# Substitutions in a minibinder against a MORN repeat protein

The target is a MORN repeat protein from the Terrabacteria group, or possibly one domain of it: MIRVDEDDLDSEPYGPVLHREKPFTGETEDRLPDGTLVSRTTYVNGLPDGPEKEWYNDGSLRSEGQFQRGVPVGVQRTWNPDGNLVREIEFSDGGRVLHRRGFDTAGNVLWEDAG

The starting design is a 94-residue minibinder: MKNADVIAPQPSFARNMRKLRKSVVEGKVPKERAKKIAKGLVKRYGLSYKDALEIILEEIESYFEGKKRFLSEPALEALRKLEEFIEREKELHR

Predicted complex (target, then binder):
Amino acid sequence: MIRVDEDDLDSEPYGPVLHREKPFTGETEDRLPDGTLVSRTTYVNGLPDGPEKEWYNDGSLRSEGQFQRGVPVGVQRTWNPDGNLVREIEFSDGGRVLHRRGFDTAGNVLWEDAG
Amino acid sequence: MKNADVIAPQPSFARNMRKLRKSVVEGKVPKERAKKIAKGLVKRYGLSYKDALEIILEEIESYFEGKKRFLSEPALEALRKLEEFIEREKELHR
């Protein structure tokens, strides 16, 4: 698996990401100047395809999800800085929102709707 | 009525917001990037410019909430200035 720094990728708005002028296939890492990992993304032919994770600046998990051909699929989860799950969004295979909900700090559903 | 829930997981938005936040952590005030992201949201999703700026502000605030103590003094000042800029920009471009 090829892994590169996210900052080495170029892209047009909403276009495929390129590494050395070619659509990138592999994994990226995005880091703060102090080395803290804040994102890891999987690409196929320049589009997000596979798992993606993001972290806060202290290394705690912020979000986690899946992509297919550049669109989110499955369940995307988001945590607040204190480590509590605050949001889930379910996407269809085509990237359409099927369901979403938010949580309070005790884990209770605060709101939800069918996309 | 619009919020960050649907937009936040979109790859282009997330990637650009990470670049914005990295500039803040470096002590820079990325005003032009904030405007560029907002204009992209207007074009992509048909939002008002004000609503697009609100989404950006909410993403910034949620990311750093409870984590400001991990920022250097220059980064804290940059964050404050960026938030102030976005608020002012919202009021000027209703």

The site lies mostly on the target's strands and loops. Binder helix 1 meets target Arg87, Phe91, Val97 and Arg100. Helix 2 brings binder Arg15, Arg18 and Lys22 to an acidic stretch made of target Glu6, Asp7, Asp30, Glu52 and Glu54. Binder helix 3 passes target Tyr14, while helix 4 and the following loop cover target Trp55 through Asp58, along with Arg62.

Every structure and outcome described here comes from prediction, not from measurement. Each variant is made from the running best and compared with it.

## The acidic strands and the Asp58 loop

A14K ranks higher than the starting design. Binder Ala14, in helix 2, only grazes target Glu54, whereas lysine lies against it and forms salt bridges with both Glu52 and Glu54. Some packing is lost elsewhere: binder Asp5, Val6 and Val25 ease away from target Arg87, Val97 and Leu32, respectively. Placing a positive charge beside the carboxylates apparently outweighs that loss, and Lys14 is carried forward.

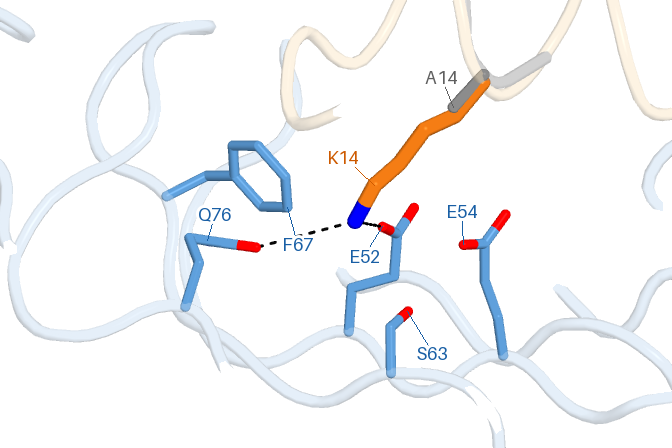
A14K near target Glu52, Glu54 and Ser63, with the old side chain in gray, the new one in orange and target residues in blue. Only one of the repeated predictions is pictured each time, with dashes for its possible hydrogen bonds; the description keeps to bonds found in a majority of the models.

L47I+F70L is predicted to improve binding. Both binder positions are in loops, and residue 47 has no lasting contact with the target as either leucine or isoleucine. Binder Phe70 rests on target Asp58, while Leu70 touches Asn57 as well. The smaller, branched side chain may fit this target loop better, but Ile47 could also be acting within the binder, so neither can take the credit alone. Both join the running best.

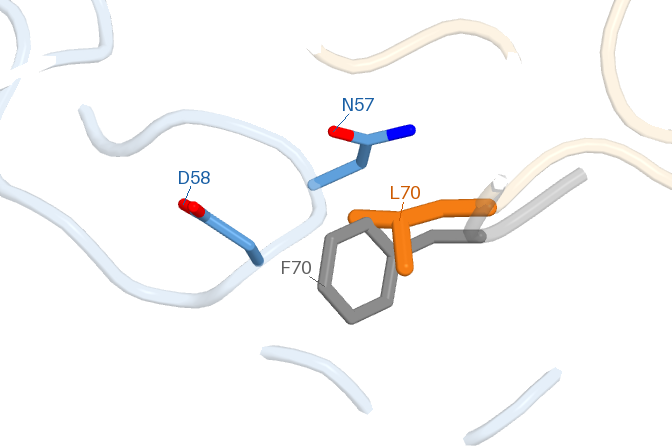
F70L beside target Asn57 and Asp58.

## Tyr14, the helix 1 patch and the neighboring glutamates

S12A leaves the ranking about the same and is not kept. Binder residue 12, early in helix 2, sits against target Tyr14 as either serine or alanine, which suggests that the hydroxyl adds little there.

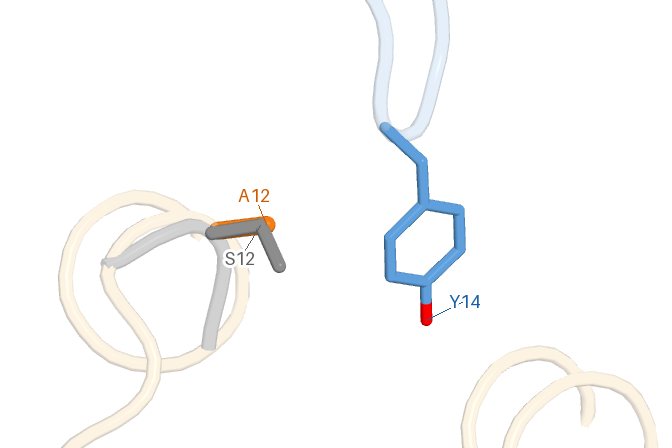
S12A next to target Tyr14.

For D5E+R44K, the predicted effect is negative. In the running best, binder Asp5 forms salt bridges with target Arg87 and Arg100 and lies against Ile89 and Arg100. Glu5 has the same charge but makes neither bridge, resting instead on target Arg87 and Trp111. In binder helix 3, Lys44 keeps the contact that Arg44 has with target Tyr14, and elsewhere binder Lys22 gains a hydrogen bond to the backbone of target Arg31.

The likeliest explanation is that glutamate's extra methylene carries the carboxylate out of position, although D5E is not tested alone. The pair is dropped.

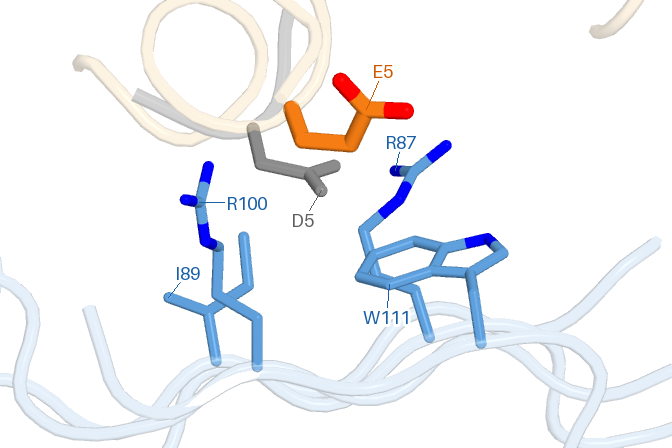
D5E among target Arg87, Ile89, Arg100 and Trp111.

A4G+K14F ranks far lower, and both substitutions are discarded. The model cannot place this binder on the target with confidence, so there are no new contacts to interpret. Phenylalanine cannot replace the salt bridges from binder Lys14 to target Glu52 and Glu54, and it would put a bulky nonpolar ring beside those charges. Binder Ala4 has no consistent target contact, but glycine could loosen helix 1. Either change may contribute.

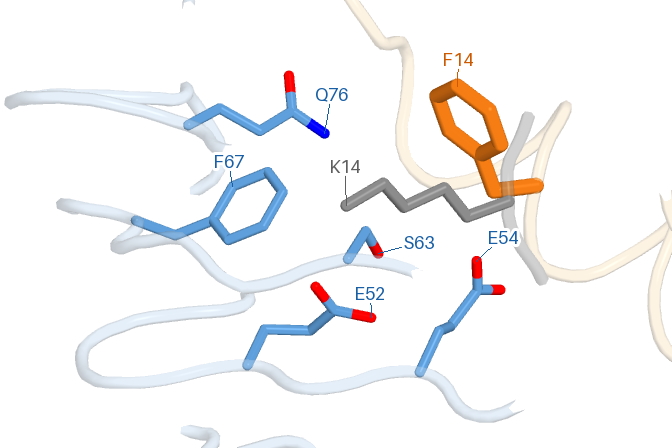
K14F with target Glu52, Glu54, Ser63, Phe67 and Gln76.

With G40A, the predicted effect is neutral. Binder position 40, in helix 3, only brushes target Tyr14 with or without the added methyl group. Alanine generally suits a helix better than glycine does, but no benefit shows here, and Gly40 stays.

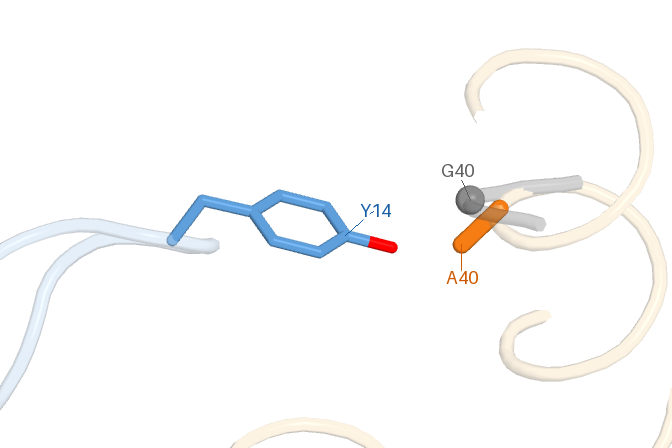
G40A near target Tyr14.

P9A makes the design more likely to bind, by the model. Binder residue 9, in helix 1, lies on target Phe91 both before and after, and the differences appear elsewhere. Binder Val6 regains its contact with target Val97, and binder Asp5 trades its salt bridge to target Arg87 for packing against it. Binder Arg18 swaps a salt bridge with target Glu6 for one with Glu52.

Proline restricts the backbone, so replacing it may let helices 1 and 2 settle a little differently on the target. Ala9 becomes part of the running best.

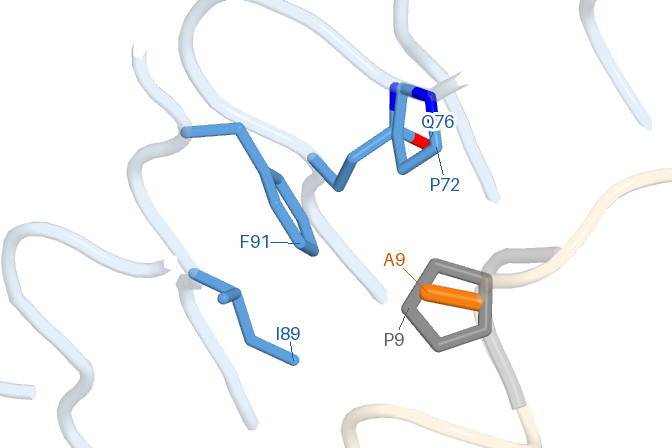
P9A with target Pro72, Gln76, Ile89 and Phe91.

N3V+K14E is predicted to impair binding severely. Binder Asn3, in the loop before helix 1, hydrogen-bonds to target Arg100, while valine finds no steady partner. Binder Lys14 by now has a hydrogen bond to target Ser63 as well as its bridges to Glu52 and Glu54. Glu14 gives these up and puts a negative charge against target Glu54, although it does pair with target Arg62.

Other contacts shift too. Binder Val6 and Gln10 leave target Val97 and Pro72, and binder Arg18 turns from target Glu52 back to Glu6. New contacts from binder Lys2 to target Arg100 and from binder Asp5 to the charge of target Arg87 do not make up the difference. The charge reversal is the probable main cause, given the result for A14K alone, but N3V may share the blame. Neither is kept.

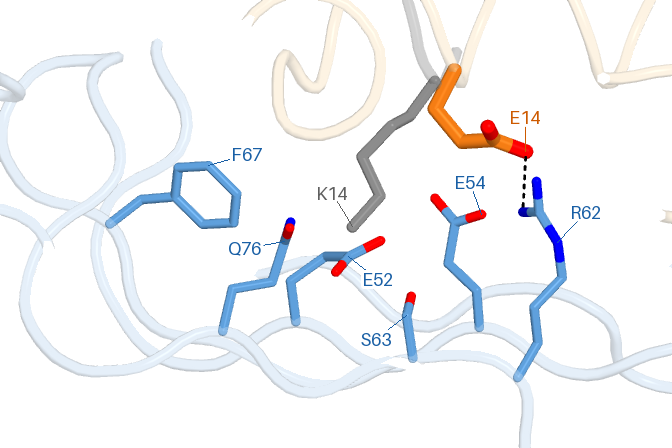
K14E among target Glu52, Glu54, Arg62 and Ser63.

K36E makes no appreciable difference to the ranking. This is also a charge reversal, but binder position 36 in helix 3 does not engage the target with either side chain, which probably explains the tolerance. The running best retains Lys36.

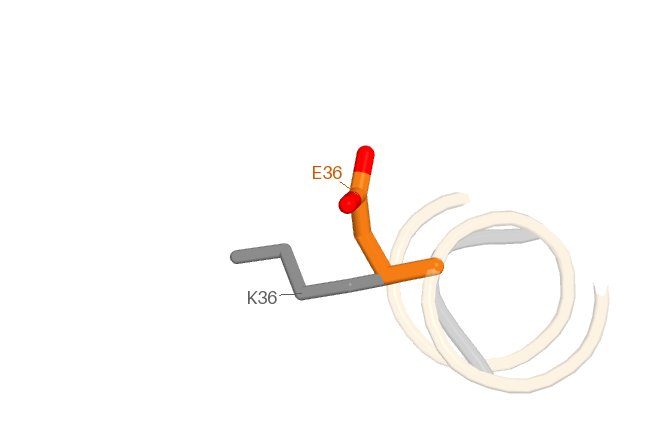
K36E, with no target residue close enough to be drawn.

## Helix 4 and the surface around Arg62

E59Y ranks about level with the running best and is not adopted. Binder Glu59 forms a salt bridge with target Arg62, and tyrosine lies against that arginine instead. Binder Arg21 picks up target Val38 and a hydrogen bond to the Trp55 backbone, while binder Tyr63 loses its own bond to that backbone. Binder Arg18 exchanges target Asp30 for Glu6, and binder Lys14 no longer presses against target Glu54. The gains and losses seem to cancel.

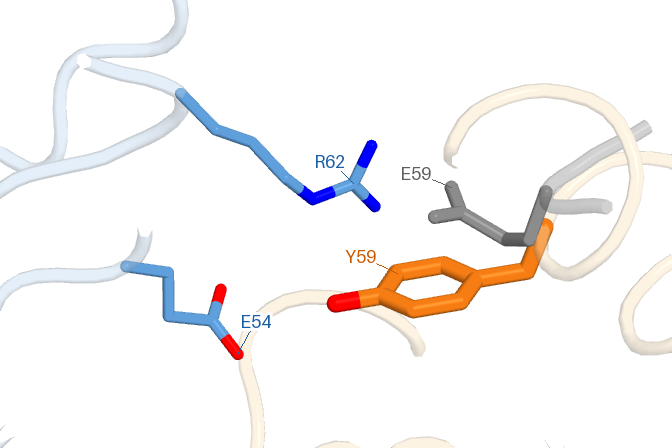
E59Y beside target Glu54 and Arg62.

Y63M leaves the design less likely to bind, by the model. Binder Tyr63 hydrogen-bonds to the backbone of target Trp55 and Asn57 and nestles against Tyr56, Asn57 and Arg62. Methionine has neither the ring nor the hydroxyl, and it only skims target Tyr56 and Arg62.

Binder Arg21 moves away from the like charge of target Arg62 to reach Val38 and the Trp55 backbone, and binder Arg18 gains a bridge to target Glu6, but these evidently fail to compensate. Since this is a single substitution, it is good evidence that the model values the tyrosine, probably for its combination of packing and hydrogen bonds. Tyr63 stays.

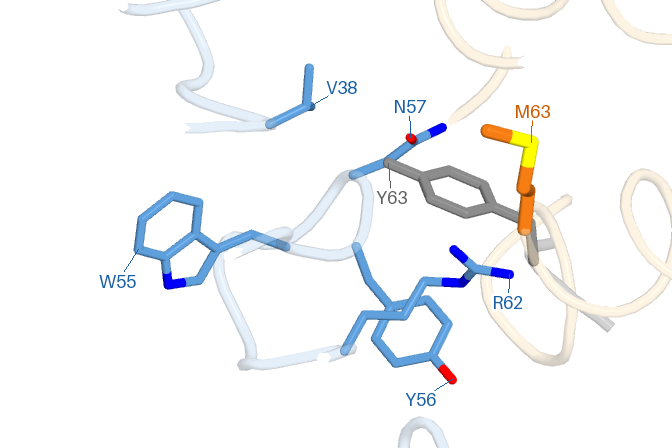
Y63M with target Val38, Trp55, Tyr56, Asn57 and Arg62.

## Around Tyr14 and Pro33, and the surrounding binder surface

N16M is predicted to leave binding essentially unchanged. Binder Asn16, in helix 2, has no regular partner on the target, whereas methionine reaches target Tyr14. Binder Arg18 also adds a salt bridge to target Glu6. The extra contacts bring no clear advantage, and the substitution is set aside.

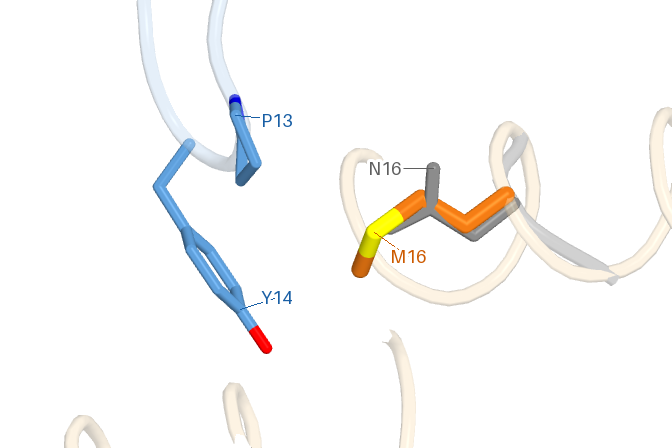
N16M near target Pro13 and Tyr14.

S23A ranks neither higher nor lower to any clear degree. This position in binder helix 2 makes no steady target contact as serine or alanine. Farther off, binder Val6 gains a contact with target Phe91, with no evident benefit. Ser23 remains.

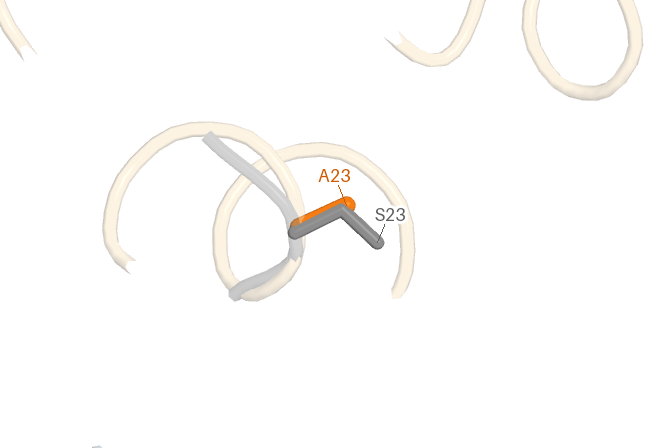
S23A, with no target residue near enough to show.

With E26K, the design is about as likely to bind as before, by the model. Binder residue 26, late in helix 2, leans on target Pro33 whichever charge it carries. That contact presumably uses the methylene groups common to glutamate and lysine. The running best keeps Glu26.

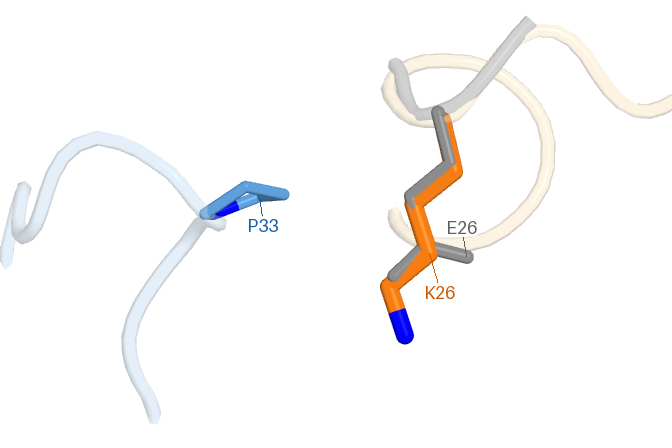
E26K next to target Pro33.

The predicted effect of K43E+R44K is negligible, and the pair is not carried forward. In binder helix 3, position 43 has no settled target contact with either charge. Binder Arg44 lies against target Tyr14, and Lys44 only just reaches it. Tolerance of R44K here supports the idea that D5E drives the earlier drop, though the background and the accompanying substitution differ.

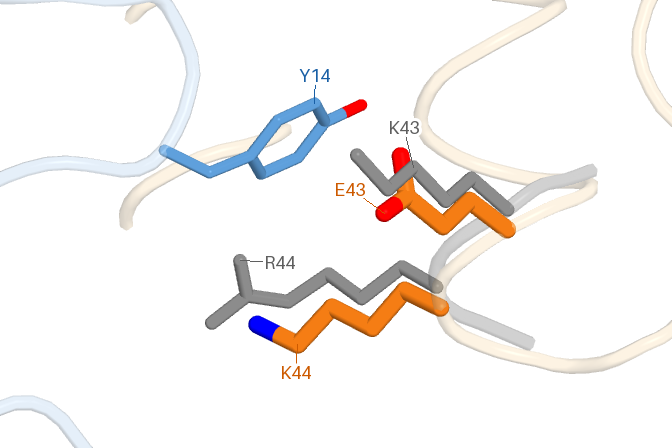
K43E+R44K near target Tyr14.

S12A, now made in the design that carries Ala9, again ranks about the same. In this background binder Ser12 has no persistent target contact, and alanine settles against target Tyr14. That small nonpolar contact appears to be worth little, so Ser12 is retained.

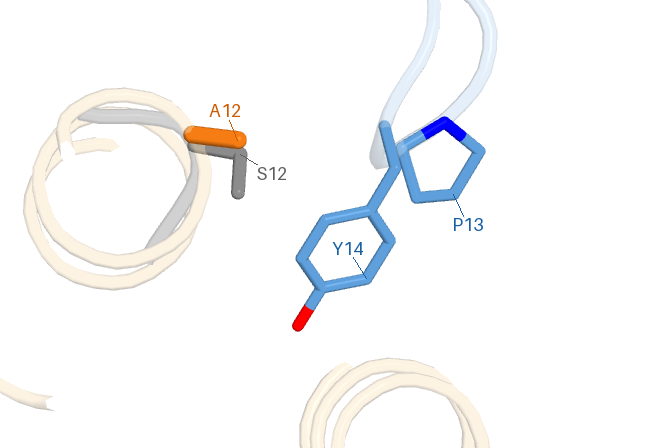
S12A with target Pro13 and Tyr14.

G40M has little predicted effect on binding. Where binder Gly40 hardly meets target Tyr14, Met40 lies across Pro13 and Tyr14 and makes a backbone hydrogen bond to Tyr14. The contacts alone do not explain why this earns nothing, although the result matches those of G40A and N16M at the same target loop. Methionine is not adopted.

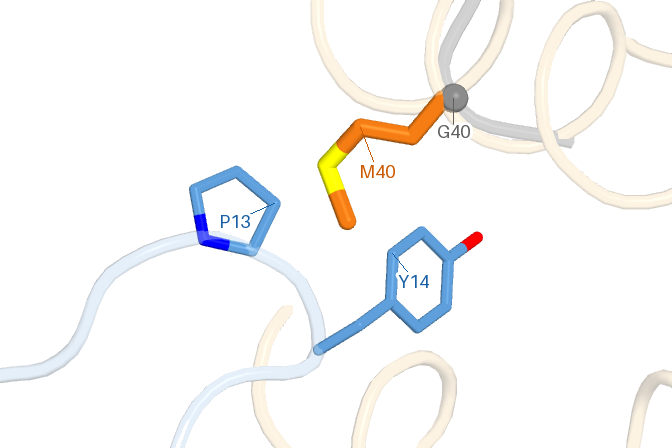
G40M beside target Pro13 and Tyr14.

E73K ranks on a par with the running best, which keeps its glutamate. The position is in binder helix 5, and neither side chain holds a contact with the target. As at binder position 36, a charge without a partner across the interface seems to matter little.

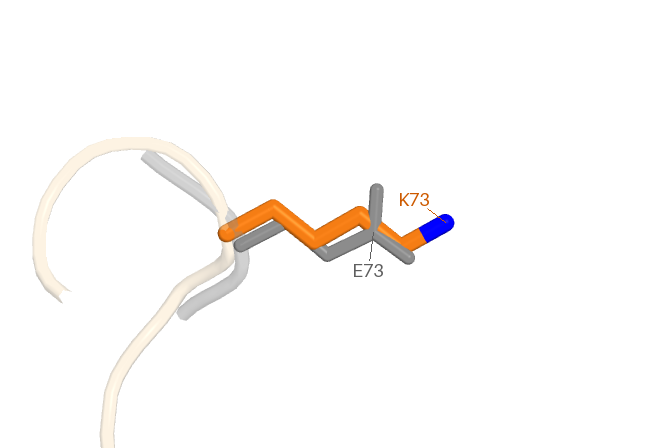
E73K, with no target residue within drawing range.

For E26K+S62A, the predicted effect is roughly nil, and neither substitution is kept. Binder Lys26 again preserves the contact with target Pro33, though neighboring Val25 loses its own. In binder helix 4, Ser62 lightly touches target Tyr56, Arg62 and Pro81, and alanine keeps only the glancing contacts with Tyr56 and Pro81. These small losses appear to be affordable.

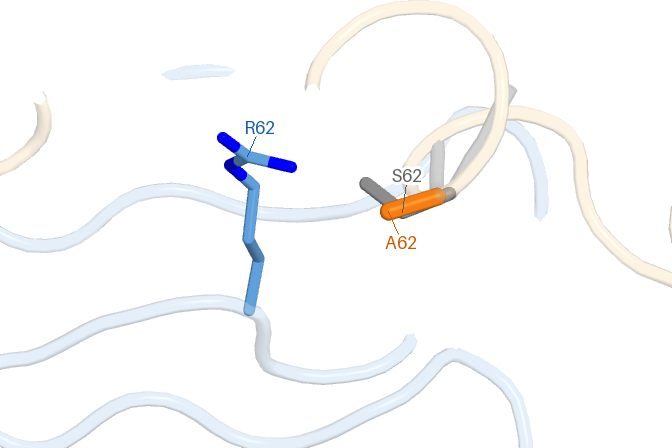
S62A near target Arg62.

## The whole interface

The best design overall carries P9A+A14K+L47I+F70L. It ranks far higher than the starting design, and its interface is predicted with confidence.

Its sequence is: MKNADVIAAQPSFKRNMRKLRKSVVEGKVPKERAKKIAKGLVKRYGISYKDALEIILEEIESYFEGKKRLLSEPALEALRKLEEFIEREKELHR

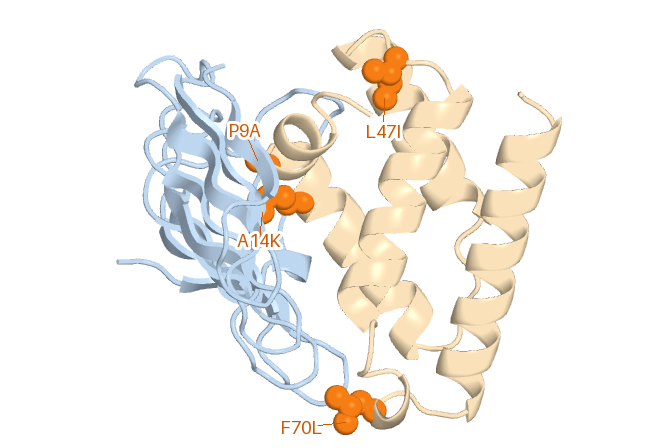
The final complex, with the target in pale blue, the binder in pale orange and the side chains that differ from the start as orange spheres.

The predictions favor a binder that presents long, positive side chains to the target's acidic surface. The best-supported case is lysine at binder position 14, which pairs with target Glu52 and Glu54 and hydrogen-bonds to Ser63. Binder Arg15, Arg18 and Lys22 extend the pattern to target Glu6, Asp7 and Asp30, although no variant tests them directly.

On one flank, the model prefers tyrosine at binder position 63, where it can both rest on the target and hydrogen-bond to the backbone of Trp55 and Asn57. Binder Leu70, against target Asn57 and Asp58, is favored together with Ile47. On the other flank, alanine is preferred to proline at binder position 9, over target Phe91. Binder Asp5 and Asn3 give target Arg100 short acidic and polar partners, and both look worth keeping, though the evidence comes from double substitutions.

The predictions argue against methionine at binder position 63 and, on the evidence of paired substitutions, against an acidic or aromatic residue at 14 or a longer acid at 5. They show little reward for extra packing on target Tyr14, or for charge reversals at binder positions 26, 36, 43 and 73. What they favor is a basic helix 2 over the target's carboxylates, with Asp5 and a small residue at position 9 on one side and Tyr63 on the other.